A minibinder against a Pseudomonas histidine kinase

The starting design was a 63-residue helical minibinder that laid its first two helices against a histidine kinase from Pseudomonas, possibly a single domain of that protein. All structures and changes in binding described here were computed, and none was measured.

Target: MLNGHEWQQLHAAFLSNSQTLMCRADECLSHLELISDDRDAMECLLSTLQHLAREAHTHGIATVCGFARQLHDLLDSATAARQLPPKALPALKRCFVLMSWQLELIDPRSGSLTLDESEERDLLNAFACQCGLGARKENRGITPSWQVNPEQCDVPLT

Starting design: DDFIERIRRVYERMVRRGELAEAREFLDFLERSVERAAGGGPEVRRAIRELIERLREELEERA

Predicted complex (target, then binder):
Amino acid sequence: MLNGHEWQQLHAAFLSNSQTLMCRADECLSHLELISDDRDAMECLLSTLQHLAREAHTHGIATVCGFARQLHDLLDSATAARQLPPKALPALKRCFVLMSWQLELIDPRSGSLTLDESEERDLLNAFACQCGLGARKENRGITPSWQVNPEQCDVPLT
Amino acid sequence: DDFIERIRRVYERMVRRGELAEAREFLDFLERSVERAAGGGPEVRRAIRELIERLREELEERA
């Protein structure tokens, strides 16, 4: 069983790593302000969100993990076919600003962060709307039907 | 109080960088969040509101 000191050390590493990731995101956002179709900057943001979501998941910080994953998926969808629309960048920056504030306000001794999720949802919806993705506001009643057995797919060969 | 110190640290960083509009938005965010998530009870909530008010006054003097 982990004691409180080991838990605290793990969370301190997460907070330090997340600050580094947010600085990296900030640089990528600055590049996008200057060059709106900078694909390297967009891929850097996607990678940063993915890393942050994995770090938050590993350390049990559910709020940040969920926020980072949803933002990653929206950004990935928005850039799949084209550059971001001009009004989407300010909405994206507001998401990163809120995420940065959440990370700064995490209790470093317990990892607790109790904030109302309506702010996150509102900002994600605003970003999705600016990207033309606002029509997906509710995917209700659809259970993922994981297909069962993987795969026994046909192994080629002989 | 660790939470109050974290708030002050974030605010001071924004001010040092000249990001006064963002600092105002941060204080607005905190005010909304205090009403919803003050797990420490009335005394902690009051301390945070007093801090926010003081920081707003300081921010307006810089404008």

Below, residues numbered above 63 belong to the target and the rest, unless marked otherwise, to the binder. On the first helix, F3 and R6 rested on L105, V10 and R13 met E104, and M14 lay against W101. On the second, F26 and F29 also met W101, while R32 and R36 formed salt bridges with E119 and D116, respectively.

The first mutant combined R32Y, S33F and R36K, replacing both bridging arginines and a serine that grazed L115. Predicted binding was greatly reduced, and no reliable pose emerged. Lost charge pairing or crowding by the new rings may have been responsible.

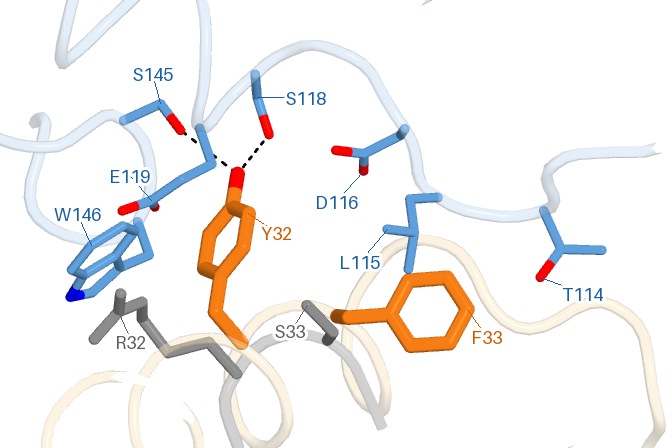
R32Y and S33F near target L115, D116 and E119, with old side chains gray, new ones orange and target residues blue. Dashes in these pictures mark polar contacts in a single prediction; the text counts only contacts that most of the models share.

R6Q, V10E, E25D and A37F came next. R6 had hydrogen-bonded to the L105 backbone and V10 had rested on E104, while E25 and A37 brushed W101 and T114. The calculation strongly disfavored this mutant, again leaving its position uncertain. A new carboxylate beside E104 was one plausible liability.

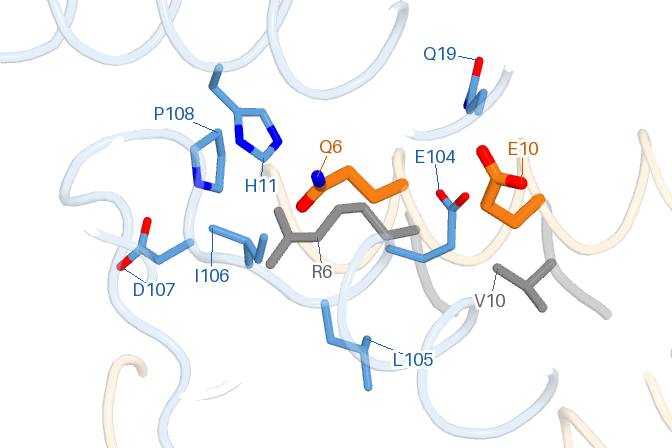
R6Q and V10E near target E104, L105 and P108.

F29Y added a hydroxyl to the second-helix ring lying against L98, W101, L115 and E119. Predicted affinity increased, and this mutant became the current lead. Tyrosine kept those neighbors, while F3 and S33 settled onto L115. A ring with a polar tip may suit this border between nonpolar and acidic surface.

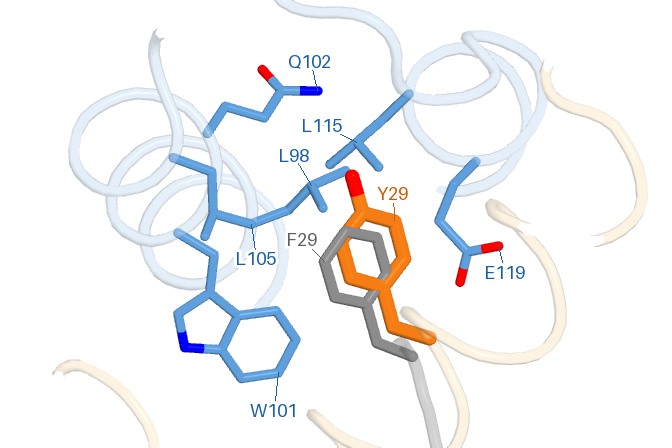
F29Y among target L98, W101, L115 and E119.

M14E, E22D and V44E altered two residues now at the fringe of W101 and a third-helix valine away from the target. Predicted binding was reduced, so the lead stood. E14 hydrogen-bonded to W101, but R6 exchanged its backbone partner L105 for E104. That shift, or charge at position 44, could have outweighed the new bond.

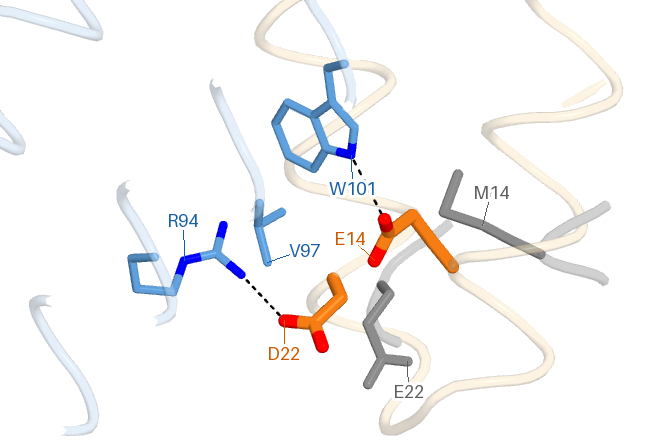
M14E and E22D near target R94, V97 and W101.

In A21L, E22D and R45K, only E22 had touched the target, lightly at W101. The calculation disfavored the set. The contacts stayed essentially the same and offered no explanation.

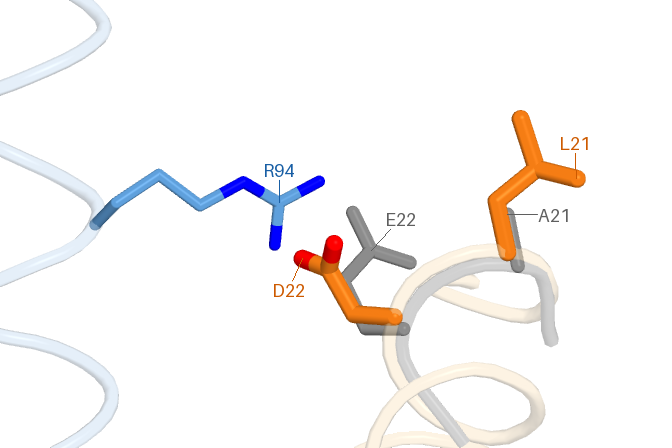
E22D and A21L near target R94.

D1N, R6D and Y29F changed a terminal residue skimming P108, the arginine bonded to the backbones of L105 and I106, and the central tyrosine. They were predicted to be severely damaging. D6 made neither bond, and F3 left L115. Since the starting design had also carried F29, the charge reversal at position 6 was the likelier main cause.

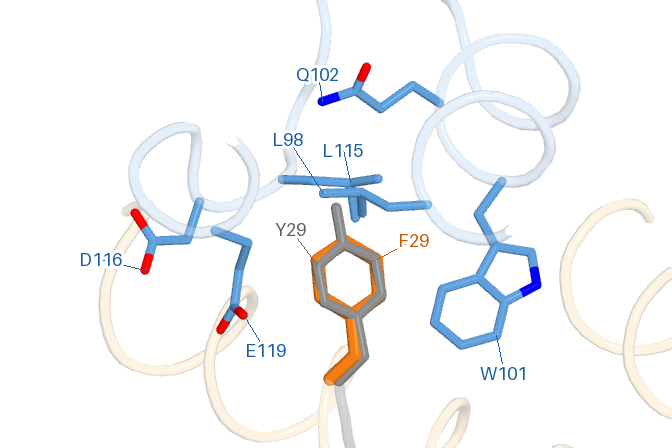
Y29F among target L98, W101, L115 and E119.

The next mutant carried M14E, S33A and G40I. M14 had grazed W101, S33 had lain on L115, and the loop residue G40 had no lasting contact. Predicted binding improved, and all three changes were kept. E14 hydrogen-bonded to W101, and A33 stayed on L115 while forming a backbone-to-backbone bond with D116. I40 brushed T114 and L115, V10 reached W101, and E22 paired with R94. The gain may have been shared among these contacts.

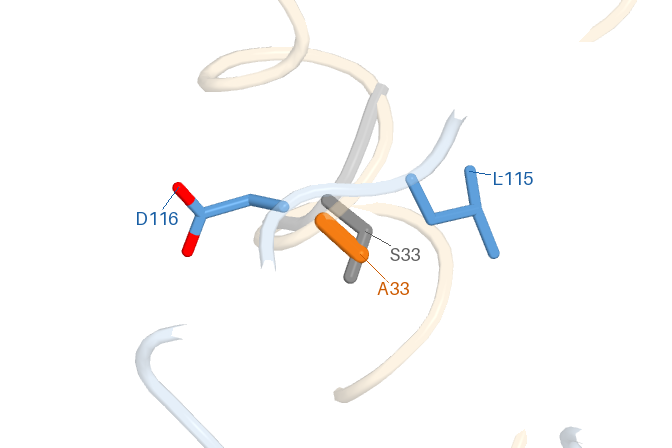
S33A beside target L115 and D116.

E14G removed the first-helix side chain bonded to W101. Predicted affinity decreased, and glutamate was retained. Both that bond and the E22–R94 salt bridge disappeared. Glutamate probably served as an acceptor for the indole NH, although glycine may also have loosened the helix.

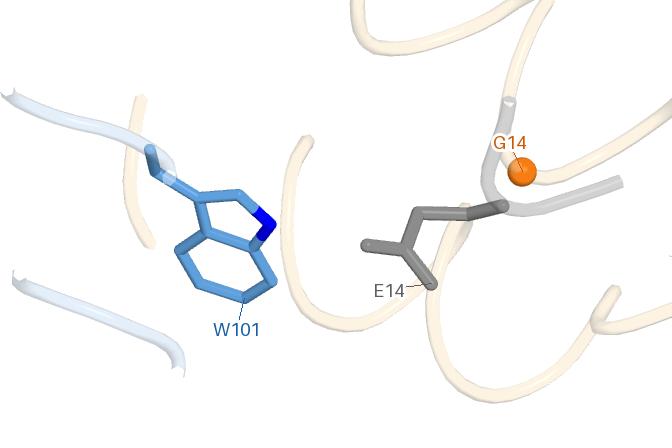
E14G beside target W101.

G39K altered a loop position with no steady contact. Predicted binding was essentially unchanged, and the lead kept glycine. The lysine likewise found no partner, which probably explained its neutrality.

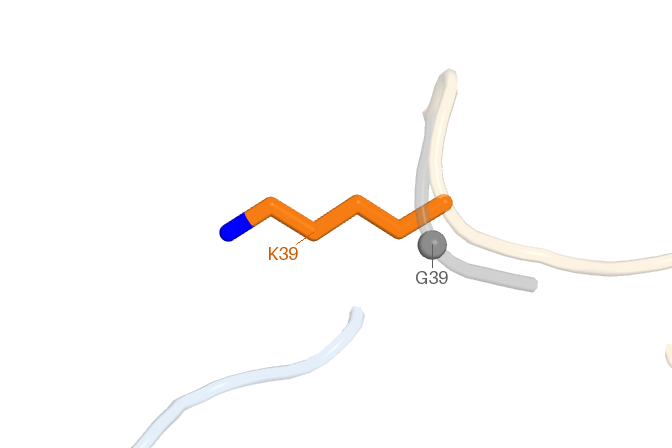
G39K, with no target residue near enough to be drawn.

R6I, E22Q and Y29H replaced the backbone-binding arginine, the partner of R94 and the central ring. Predicted affinity fell sharply. The binder shifted: I6 lay on E104 without the backbone bonds, Q22 met V97 and W101, and H29 bonded to E119 but lost L115. Several anchors had apparently been disturbed at once.

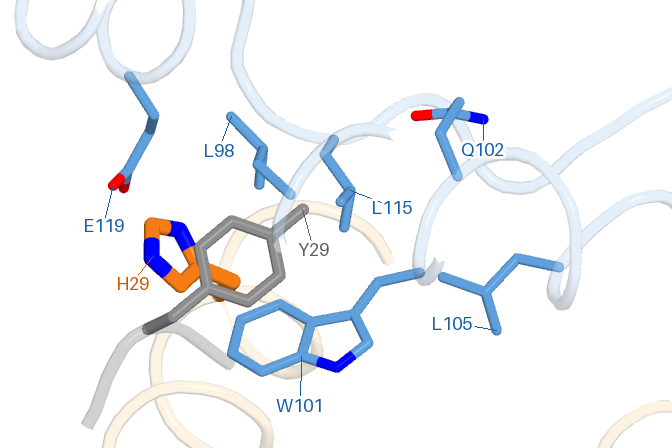
Y29H among target L98, W101, L115 and E119.

R13N, E22D, A37S and R49F removed or altered the residues paired with E104 and R94, a loop alanine on L115, and an arginine outside the interface. The calculation favored the combination, which became the current lead. N13 and F49 had no steady contacts, and D22 only grazed W101. S37 stayed on L115 and hydrogen-bonded to the D116 backbone as A33 lost its bond there, while R6 spread onto I106 and D107. Better loop contacts may have compensated for the lost salt bridges.

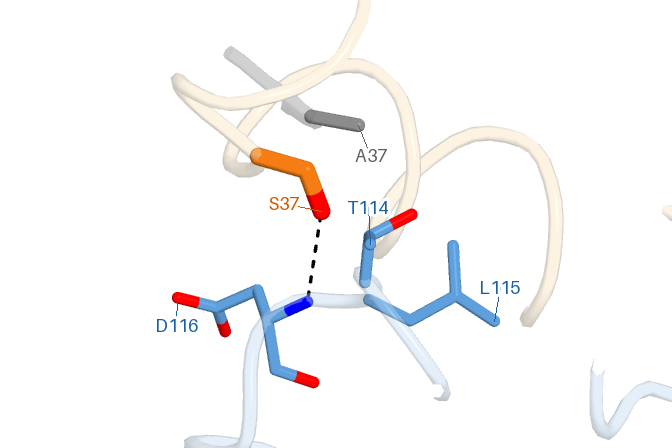
A37S beside target T114, L115 and D116.

I7V, E25L and E53A involved residues lightly touching L105, lightly touching W101 and clear of the target, respectively. They were predicted to be tolerated, without real gain, and were not kept. These positions stayed peripheral, and R36 lost a salt bridge to E119 at no evident net cost.

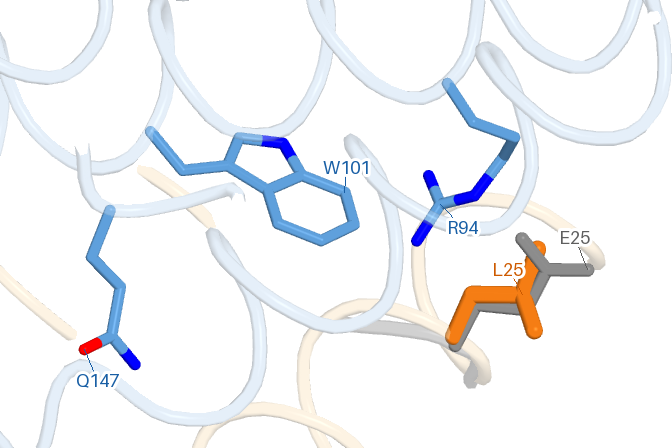
E25L near target R94 and W101.

E25R, F26W, R32V and R36Y reworked the second helix, where E25 and F26 adjoined W101, R32 paired with E119, and R36 engaged D116, S118 and E119. Predicted binding was drastically reduced. The binder adopted another pose, with R25 bridging to E119 and D122 and W26 lying across R94, V97, L98 and W101. V32 and Y36 made no steady contact, suggesting that the new interactions could not replace those of the arginines.

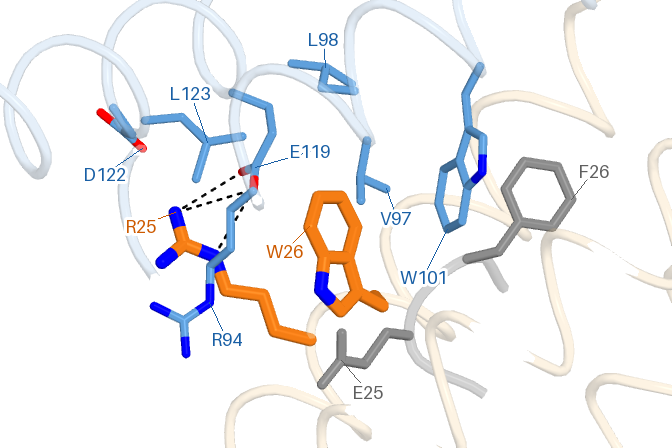
F26W and E25R near target R94, W101, E119 and D122.

R36M changed only the arginine that met D116, S118 and E119. Predicted affinity declined, so arginine stayed. Methionine still lay against D116 but lost the S118 hydrogen bond and E119 salt bridge. Because that bridge had seemed dispensable earlier, the loss probably reflected a broader preference for a positive hydrogen-bond donor beside this acidic patch.

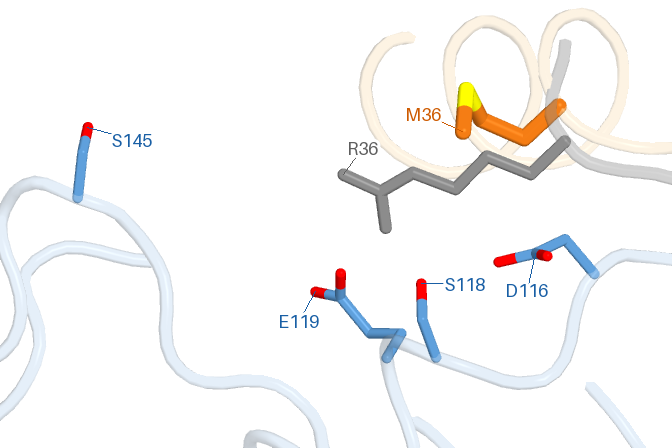
R36M near target D116, S118 and E119.

E25L, L30I and R54E altered the glutamate at the edge of W101 and two residues without steady contacts. The set was predicted to be advantageous and was carried forward. L25 skimmed R94 and W101, I30 brushed L105 and L115, and F26 gained L105, although R36 lost its E119 bridge. Closer nonpolar packing was a plausible reason, but E25L had brought no gain in its earlier combination.

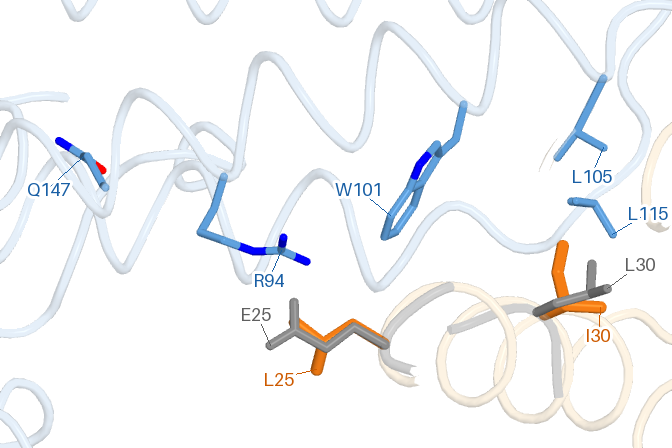
E25L and L30I near target W101, L105 and L115.

F3W, L25I and I40T changed the ring resting on L105 and L115 and two marginal residues, one near R94 and W101, the other near T114 and L115. The calculation heavily disfavored them. W3 lost L115, T40 lost contact, and F26 left L105, though I25 lay against W101. The larger indole may have disrupted packing around the leucines, but it was not tested alone.

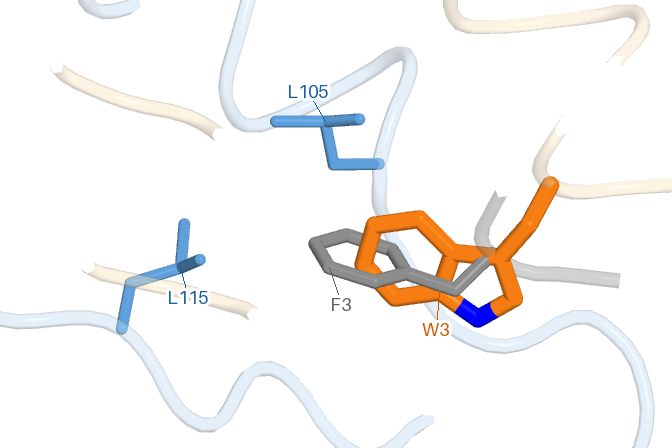
F3W beside target L105 and L115.

The best design was therefore the lead that had gained E25L, L30I and R54E on top of F29Y, M14E, S33A, G40I, R13N, E22D, A37S and R49F. Its predicted binding was far better than that of the starting design, and its interface was modelled with confidence, including a D22–R94 salt bridge.

Final design: DDFIERIRRVYENEVRRGELADARLFLDYIERAVERSAGIGPEVRRAIFELIEELREELEERA

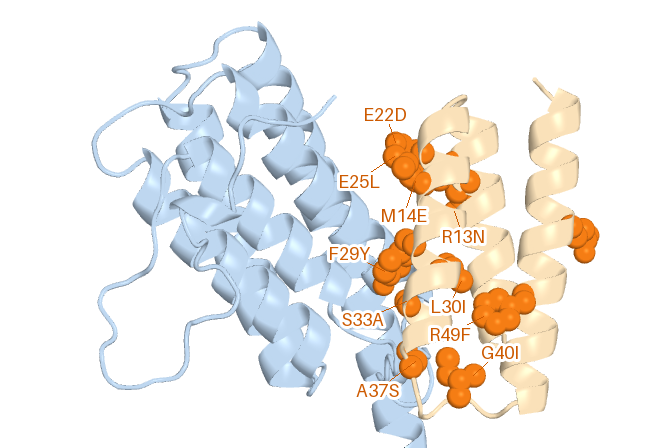
The final complex, with the target pale blue, the binder pale orange and side chains differing from the start as orange spheres.

The predictions favored a binder that covered the target's L98, W101, L105 and L115 with aromatic and small nonpolar side chains: F3, V10, F26, Y29 and A33. Around these lay E14 accepting a bond from W101, an acid at 22 facing R94, R6 gripping the backbone of L105 and I106, S37 bonding to the D116 backbone, and R32 and R36 facing E119 and D116. Single changes supported tyrosine over phenylalanine at 29, glutamate over glycine at 14 and arginine over methionine at 36. The other preferences rested on modelled contacts and combined changes, which argued against replacing R6 or R32, placing an acid at 10, or introducing larger rings at 3, 26 or 33.